Scientist: How does a small helical binder grip a site that mixes charged side chains and glycine-rich backbone with oily patches? Burying polar groups costs hydration, while hydrophobic surfaces need a close fit. The target is a bacterial kinase, and the binder has 73 residues.

Target: MVLLCGIAGSGKTTYAKDLETRGYVRLSVDEEIWDRFGRYGVDYEPDEYERHTRVAREAVRERMLSLIAEGRDVVVDSSFWQRSLRQEYKQLIERAGGRWRLVYLRADPELLRGRLRVRAARFDANAAFPITEELFAHYLDSFEPPSGEGEEIVPVSDHVPALPGAEADR

Starting binder: SKKIEELKEELSALENSMNEIREYMKKAKKKGGFSEEAEFLYEVLEDLAEFVLYRIQKERIAEGLPPEFKVYN

Modelled complex:
């Protein structure tokens, strides 16, 4: 079972989708919400979002535990930015008879800021870009990088991250 | 509360942008294309939306409202 950790834009979904091509079952809370409830603010009211997220997270947790009990390889395509959440999932996986791998996609926040600035400059003058420097900085200050947690560090460049099955695993 | 409403507006902006990018990626897929920058931006929006949701739940606890974050225990 693979737990992914990395700052926003570090390539967690790309990494998870590559594992999926290798026979991993990829679980995603975002996709679960879309599959069950549809589009935010279109197919359901914004005030239902928190309840829908809770339902989706519980469903993903239940599927993860069931698949681990069946001996399947699983990756949860979600942010594990909190140390306490990583510890909780490690315990859940071990109680289900599984083994975990914590993969930390270590990206330079300044390189990711640069990519965001390019995108903000390309937004239509009539469209608000929703990512402010204040929001991103607050997120980064709150992010809990793994240290001494048994993490496998994968360095990330401002190019496409190295994928499992790249030449390096030979 | 005023703080919770501000956070909800921030969440709505993030989620509305995610809706737009998802439609863009759906159309690109029909043409056999893929956009690394759209996927990058979507991942950033998704992670920030999760963070803002966490902040809303923390504010509810501070105001004495029921928490909805079993995943964050």
């Amino acid at each position: 079972m693979v737990l992914l950790c990395g700052i926003a834009g570090s390539g967690k979904t790309t990494y998870a989708k590559d594992l999926e091509t290798r026979g991993y079952v990829r679980l995603s809370v975002d996709e679960e919400i879309w599959d069950r409830f549809g589009r935010y603010g279109v197919d359901y009211e914004p005030d239902e979002y928190e309840r829908h997220t809770r339902v989706a997270r519980e469903a993903v947790r239940e599927r993860m535990l069931s698949l681990i009990a069946e001996g399947r390889d699983v990756v949860v395509d979600s942010s594990f930015w909190q140390r306490s959440l990583r510890q909780e999932y490690k315990q859940l996986i071990e109680r289900a008879g599984g083994r975990w791998r914590l993969v930390y996609l270590r990206a330079d926040p300044e390189l990711l800021r640069g990519r965001l600035r390019v995108r903000a400059a390309r937004f239509d003058a009539n469209a608000a870009f929703p990512i402010t420097e204040e929001l991103f900085a607050h997120y980064l200050d709150s992010f809990e990088p793994p240290s001494g947690e048994g993490e496998e560090i994968v360095p990330v460049s401002d190019h496409v991250p190295a994928l499992p099955g790249a030449e390096a695993d030979r | 509360s005023k703080k919770i409403e501000e956070l909800k507006e921030e969440l709505s902006a993030l989620e509305n942008s995610m809706n737009e990018i998802r439609e863009y990626m759906k159309k690109a897929k029909k043409k056999g294309g893929f956009s690394e920058e759209a996927e990058f931006l979507y991942e950033v929006l998704e992670d920030l939306a999760e963070f803002v949701l966490y902040r809303i739940q923390k504010e509810r606890i501070a105001e004495g409202l029921p928490p909805e974050f079993k995943v964050y225990n």

Colleague: Each group needs a suitable partner. All structures and binding outcomes here are computed predictions, not measurements. Each mutant is compared with the template, the best design so far.

Scientist: What do L41I and R60Y do in the binder's second helix?

Colleague: Predicted binding is essentially unchanged, so the template stays. Ile41 keeps leucine's contact with target Phe129 and adds Arg119. Tyr60, lacking arginine's charge, gives up a salt bridge to target Glu50 and only grazes it.

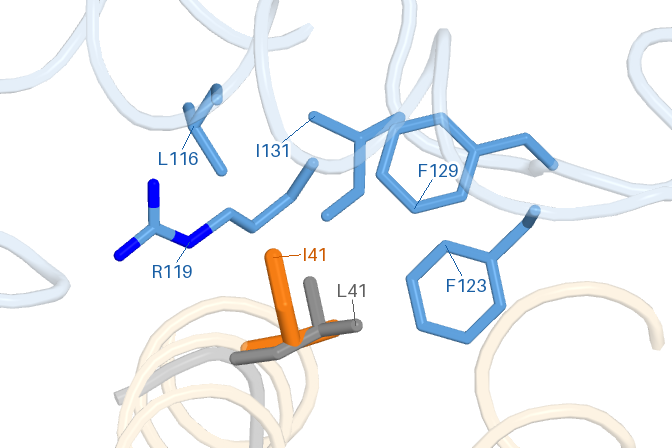
L41I near target Arg119 and Phe129, with the old side chain gray, the new one orange and target residues blue. Each close-up shows one of several predicted models, with close polar atoms joined by dashes; only those that persist from model to model count as bonds in the text.

Scientist: And E15V with V44L, one in each helix?

Colleague: The pair is level by the score and is not kept. Val15 still rests against target Tyr40 and Tyr49 but cannot hydrogen-bond to Tyr49. The longer Leu44 retains target Ala8, Leu116 and Ile131 and also reaches Phe136. Gain and loss may cancel.

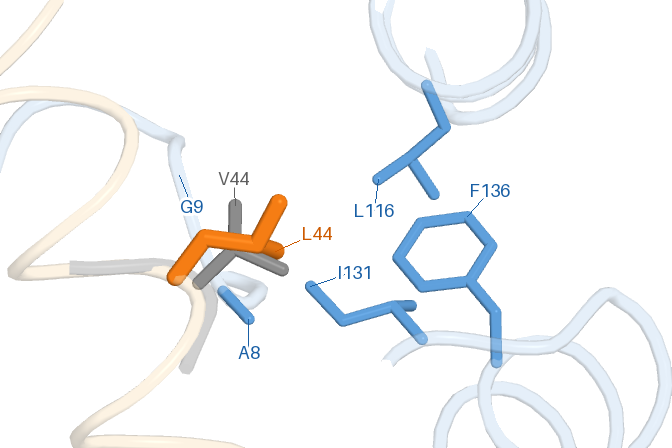
V44L with target Ala8, Leu116, Ile131 and Phe136.

Scientist: What about S12I and R22K in the first helix?

Colleague: Predicted binding is weaker. Ile12 loses serine's hydrogen bond and packing with target Tyr40. Lys22 stays against target Trp34 but, despite its charge, drops arginine's salt bridge to Asp30. Either loss could be responsible.

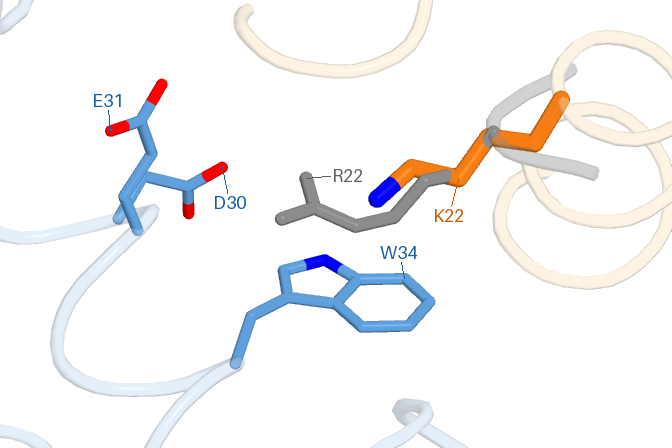
R22K beside target Asp30, Glu31 and Trp34.

Scientist: How about E50D with Y72F?

Colleague: The modelled interface holds steady, and so does the template. In the second helix, binder Glu50 hardly meets the target, whereas the shorter Asp50 forms a salt bridge with target Arg57 and a hydrogen bond to Trp81. In the tail loop, Phe72 loses tyrosine's contacts with target Arg57 and Gln82, perhaps offsetting that.

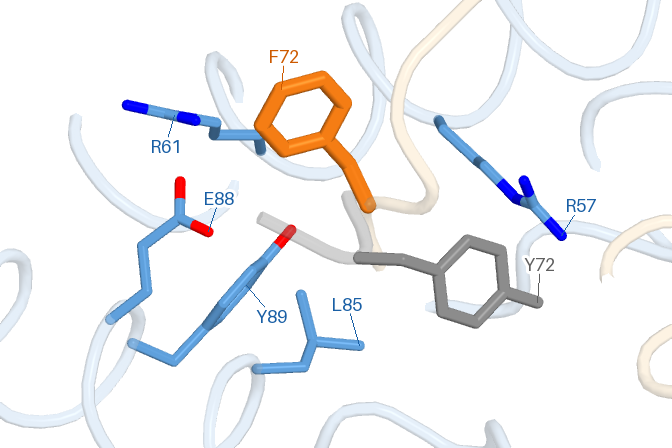
Y72F near target Arg57, Leu85 and Glu88, with the old binder overlaid on the new pose.

Scientist: What happens with D47Y and V71Y?

Colleague: Predicted binding is much weaker. Tyr47, in the second helix, touches target Ala8, Lys12 and Ser79 but forfeits aspartate's salt bridge to Lys12. Nearby, binder Glu43 loses hydrogen bonds to the backbone of target Gly9 and Ser10, suggesting that the ring disrupts a polar network. Tyr71 in the tail also loses valine's contact with target Arg57, so the blame may be shared.

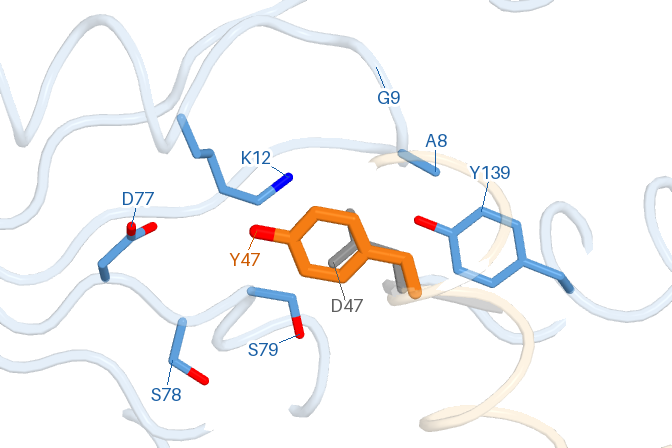
D47Y among target Ala8, Lys12 and Ser79.

Scientist: And the charge reversals E43K and E46K?

Colleague: The modelled interface deteriorates sharply, leaving no reliable pose. In the template's second helix, Glu43 accepts backbone hydrogen bonds from target Gly9 through Lys12 and pairs with the Lys12 side chain. Lysine can do neither. Binder Glu46 sits near the like-charged target Asp30, where lysine might even help, so I suspect position 43, though neither mutation appears alone.

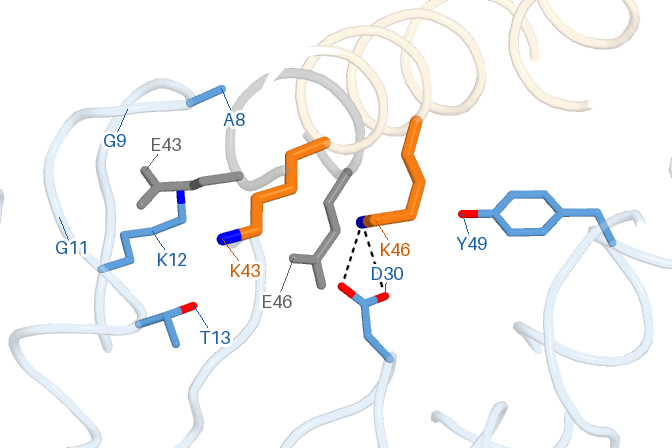
E43K and E46K with target Gly9, Gly11, Lys12 and Asp30.

Scientist: What comes of E15F and S17L in the first helix?

Colleague: Predicted binding barely moves, and neither is retained. Phe15 lies against target Tyr40 and Tyr49 without glutamate's hydrogen bond. Leu17 extends serine's contact with target Pro130 to Phe123 and Phe129. The added hydrophobic contact brings no net benefit.

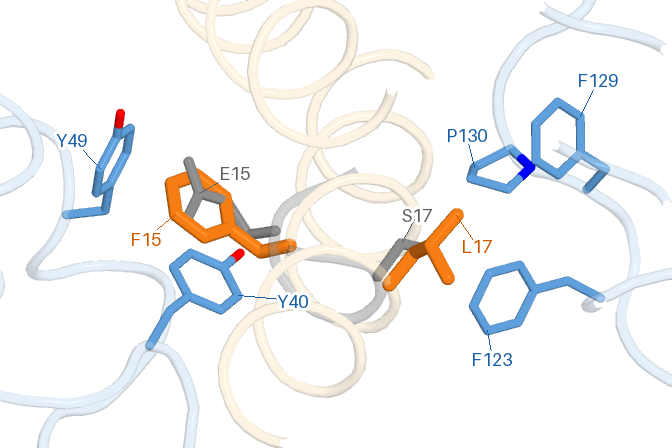
E15F and S17L with target Tyr40, Tyr49, Phe123, Phe129 and Pro130.

Scientist: And M18Y with Q57N, one per helix?

Colleague: That mutant is inferior by the score. Binder Met18 only brushes target Asp30, and Tyr18, Gln57 and Asn57 have no lasting target contacts. Yet the pose shifts, parting binder Leu11 from target Tyr49 and binder Ser12 from target Tyr40. The mutated residues' contacts don't explain why.

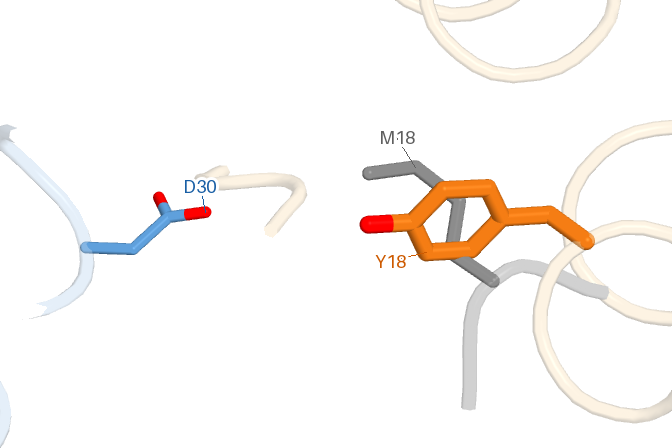
M18Y near target Asp30.

Scientist: What do E10Q and A28L do in the first helix?

Colleague: Predicted binding is stronger, and this mutant becomes the template. Gln10 sits against target Leu135, as glutamate does, and neither alanine nor leucine at 28 engages the target. A neutral amide may suit that oily neighbour, or Leu28 may stabilize the binder, but the contacts show no clear cause.

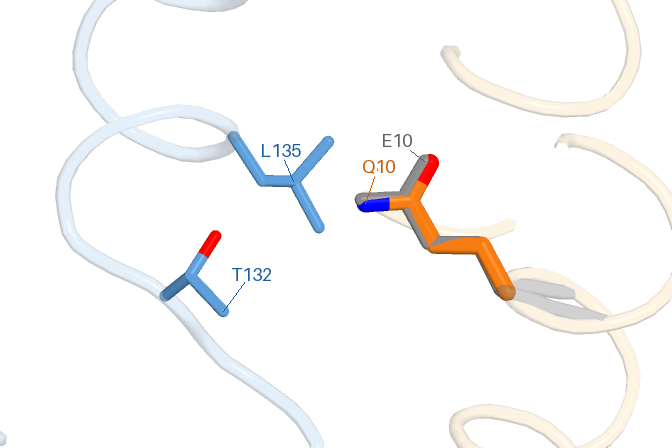
E10Q beside target Thr132 and Leu135.

Scientist: How do M18L and N73R compare with that template?

Colleague: They tie with it by the score and are set aside. Leu18 loses only methionine's faint touch on target Asp30. At the binder's tip, Arg73 keeps asparagine's hydrogen bond to target Ser84, which uses the binder's backbone and so needs no particular side chain.

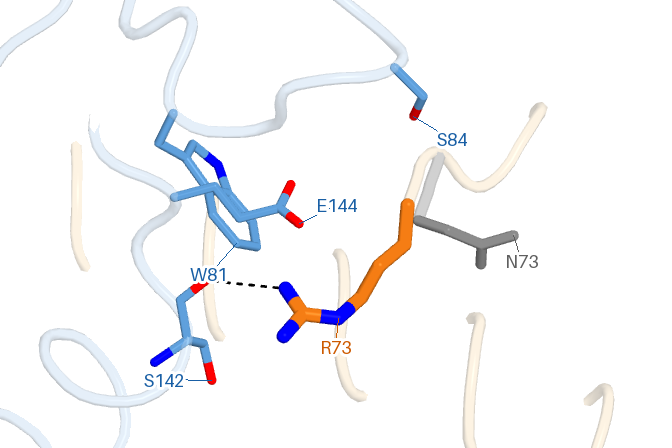
N73R near target Ser84.

Scientist: What about L11Y and N19F in the first helix?

Colleague: The modelled interface deteriorates. Tyr11 keeps leucine's contact with target Tyr49, adding a hydrogen bond there and packing against Tyr40, but binder Glu15 loses its hold on Tyr49. Phe19 touches target Trp34 and Arg39 yet lacks asparagine's hydrogen bond to the Tyr40 backbone. The two rings may cost more than they supply.

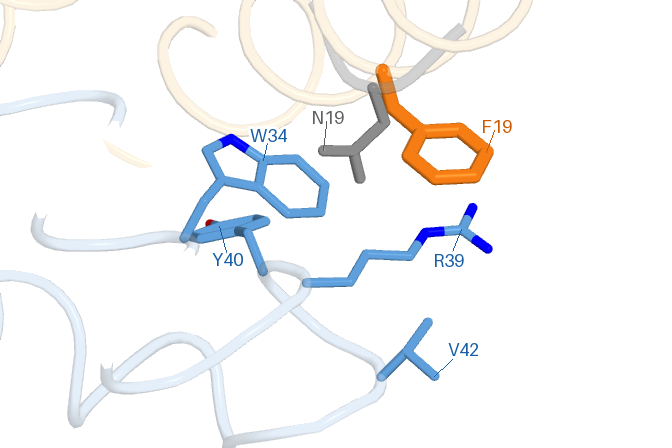
N19F with target Trp34, Arg39 and Tyr40.

Scientist: And E15R with F69M?

Colleague: This mutant is superior by the score, so both mutations join the template. Arg15 keeps the packing against target Tyr40 and Tyr49 and the hydrogen bond to Tyr49. It also forms a salt bridge with target Asp30, which binder Arg22 relinquishes. In the tail, Met69 retains phenylalanine's contacts with target Thr53 and Arg54 and trades Arg57 for Glu50. Charge matching or a more flexible fit could be helping.

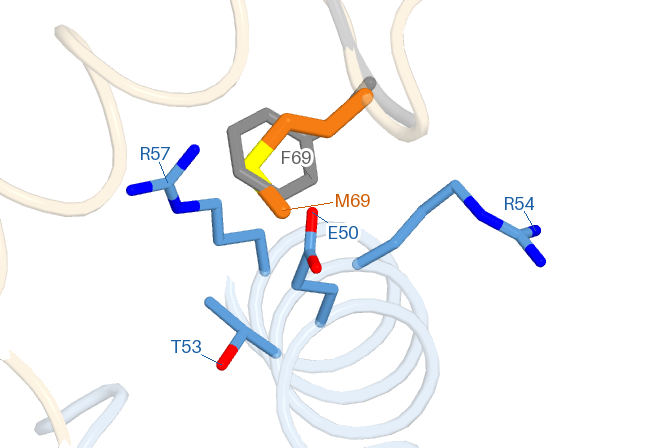
F69M with target Glu50, Thr53, Arg54 and Arg57.

Scientist: What follows from R15M and V44Y?

Colleague: Predicted binding is about the same, so the template stands. Met15 still contacts both target tyrosines but loses the hydrogen bond and salt bridge, while binder Arg22 reclaims target Asp30. Tyr44 adds target Gly9, Ile131 and Phe136 to valine's Ala8 and Leu116. With such compensation available, Arg15 seems replaceable.

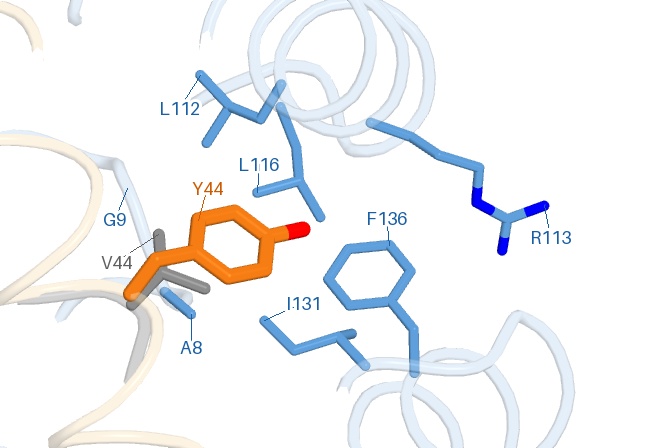
V44Y among target Ala8, Gly9, Leu116, Ile131 and Phe136.

Scientist: And F40I with E50R in the second helix?

Colleague: Predicted binding is weaker. Binder Phe40 spans target Gly9, Leu112, Arg115 and Leu116, while the smaller Ile40 reaches only Gly9 and Pro161. Arg50 touches target Val29 but brings positive charge near target Arg57. Lost packing and repulsion are both plausible causes.

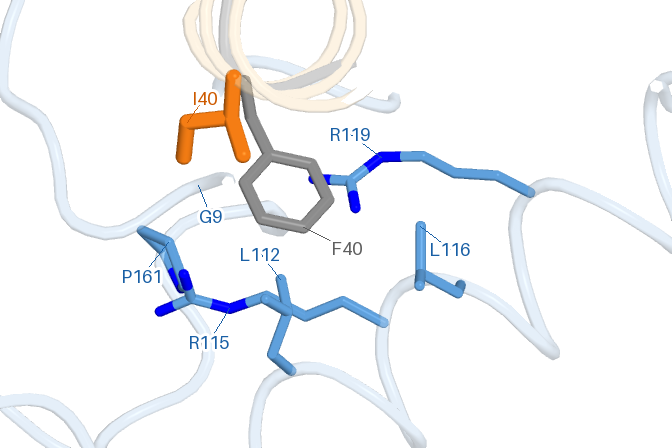
F40I with target Gly9, Leu112, Arg115, Leu116 and Pro161.

Scientist: What about L45G and L48F in the same helix?

Colleague: The modelled interface is no better or worse, and the template remains. Gly45 gives up leucine's packing against target Ile131. Phe48 keeps target Ile131, Leu135, Phe136 and Tyr139 and adds Ala8, so its ring may make up for the missing side chain.

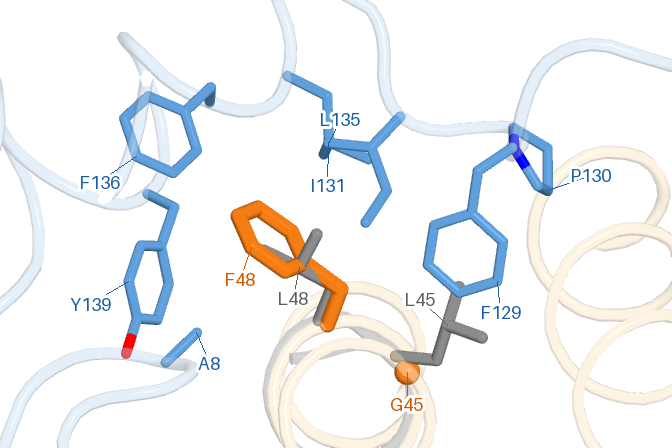
L45G and L48F with target Ala8, Ile131, Leu135, Phe136 and Tyr139.

Scientist: Which design is best overall?

Colleague: The one carrying E10Q, E15R, A28L and F69M. Its predicted binding is much stronger than the starting binder's, and its interface is modelled with confidence.

Final binder: SKKIEELKEQLSALRNSMNEIREYMKKLKKKGGFSEEAEFLYEVLEDLAEFVLYRIQKERIAEGLPPEMKVYN

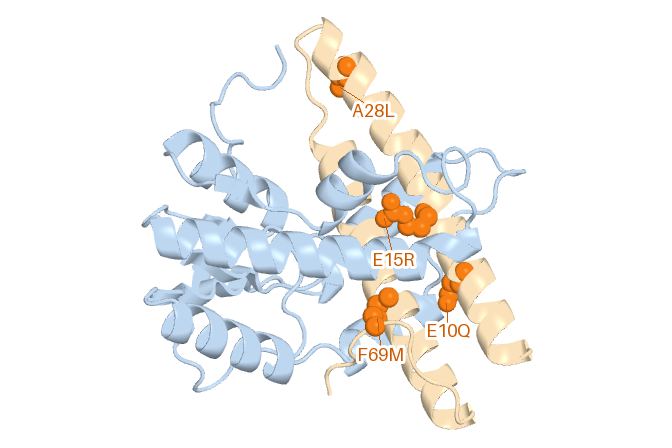
The final complex, with the target pale blue, the binder pale orange and side chains that differ from the start as orange spheres.

Scientist: So what does this target want from a binder?

Colleague: The predictions favor carboxylates at binder positions 43 and 47, facing the target's glycine-rich loop and Lys12. Around them, they favor hydrophobic packing: Phe40 against target Leu112 and Leu116, and Leu48 and Phe51 against target Leu135 and Tyr139. Binder positions 44 and 48 can take larger rings, with no net gain in these pairings.

In the first helix, the favored design has small hydrogen-bonding Ser12 and Asn19 at target Tyr40, and Arg15 and Arg22 near target Asp30 and Glu31, though position 15 tolerates variety. Gln10, Leu28 and Met69 are worth keeping, with individual credit unresolved.

Because every mutation comes paired, the cautions are inferences: avoid positive charge at binder positions 43 and 50, a smaller side chain at 40, and bulky replacements for the polar contacts at 12, 19 and 47.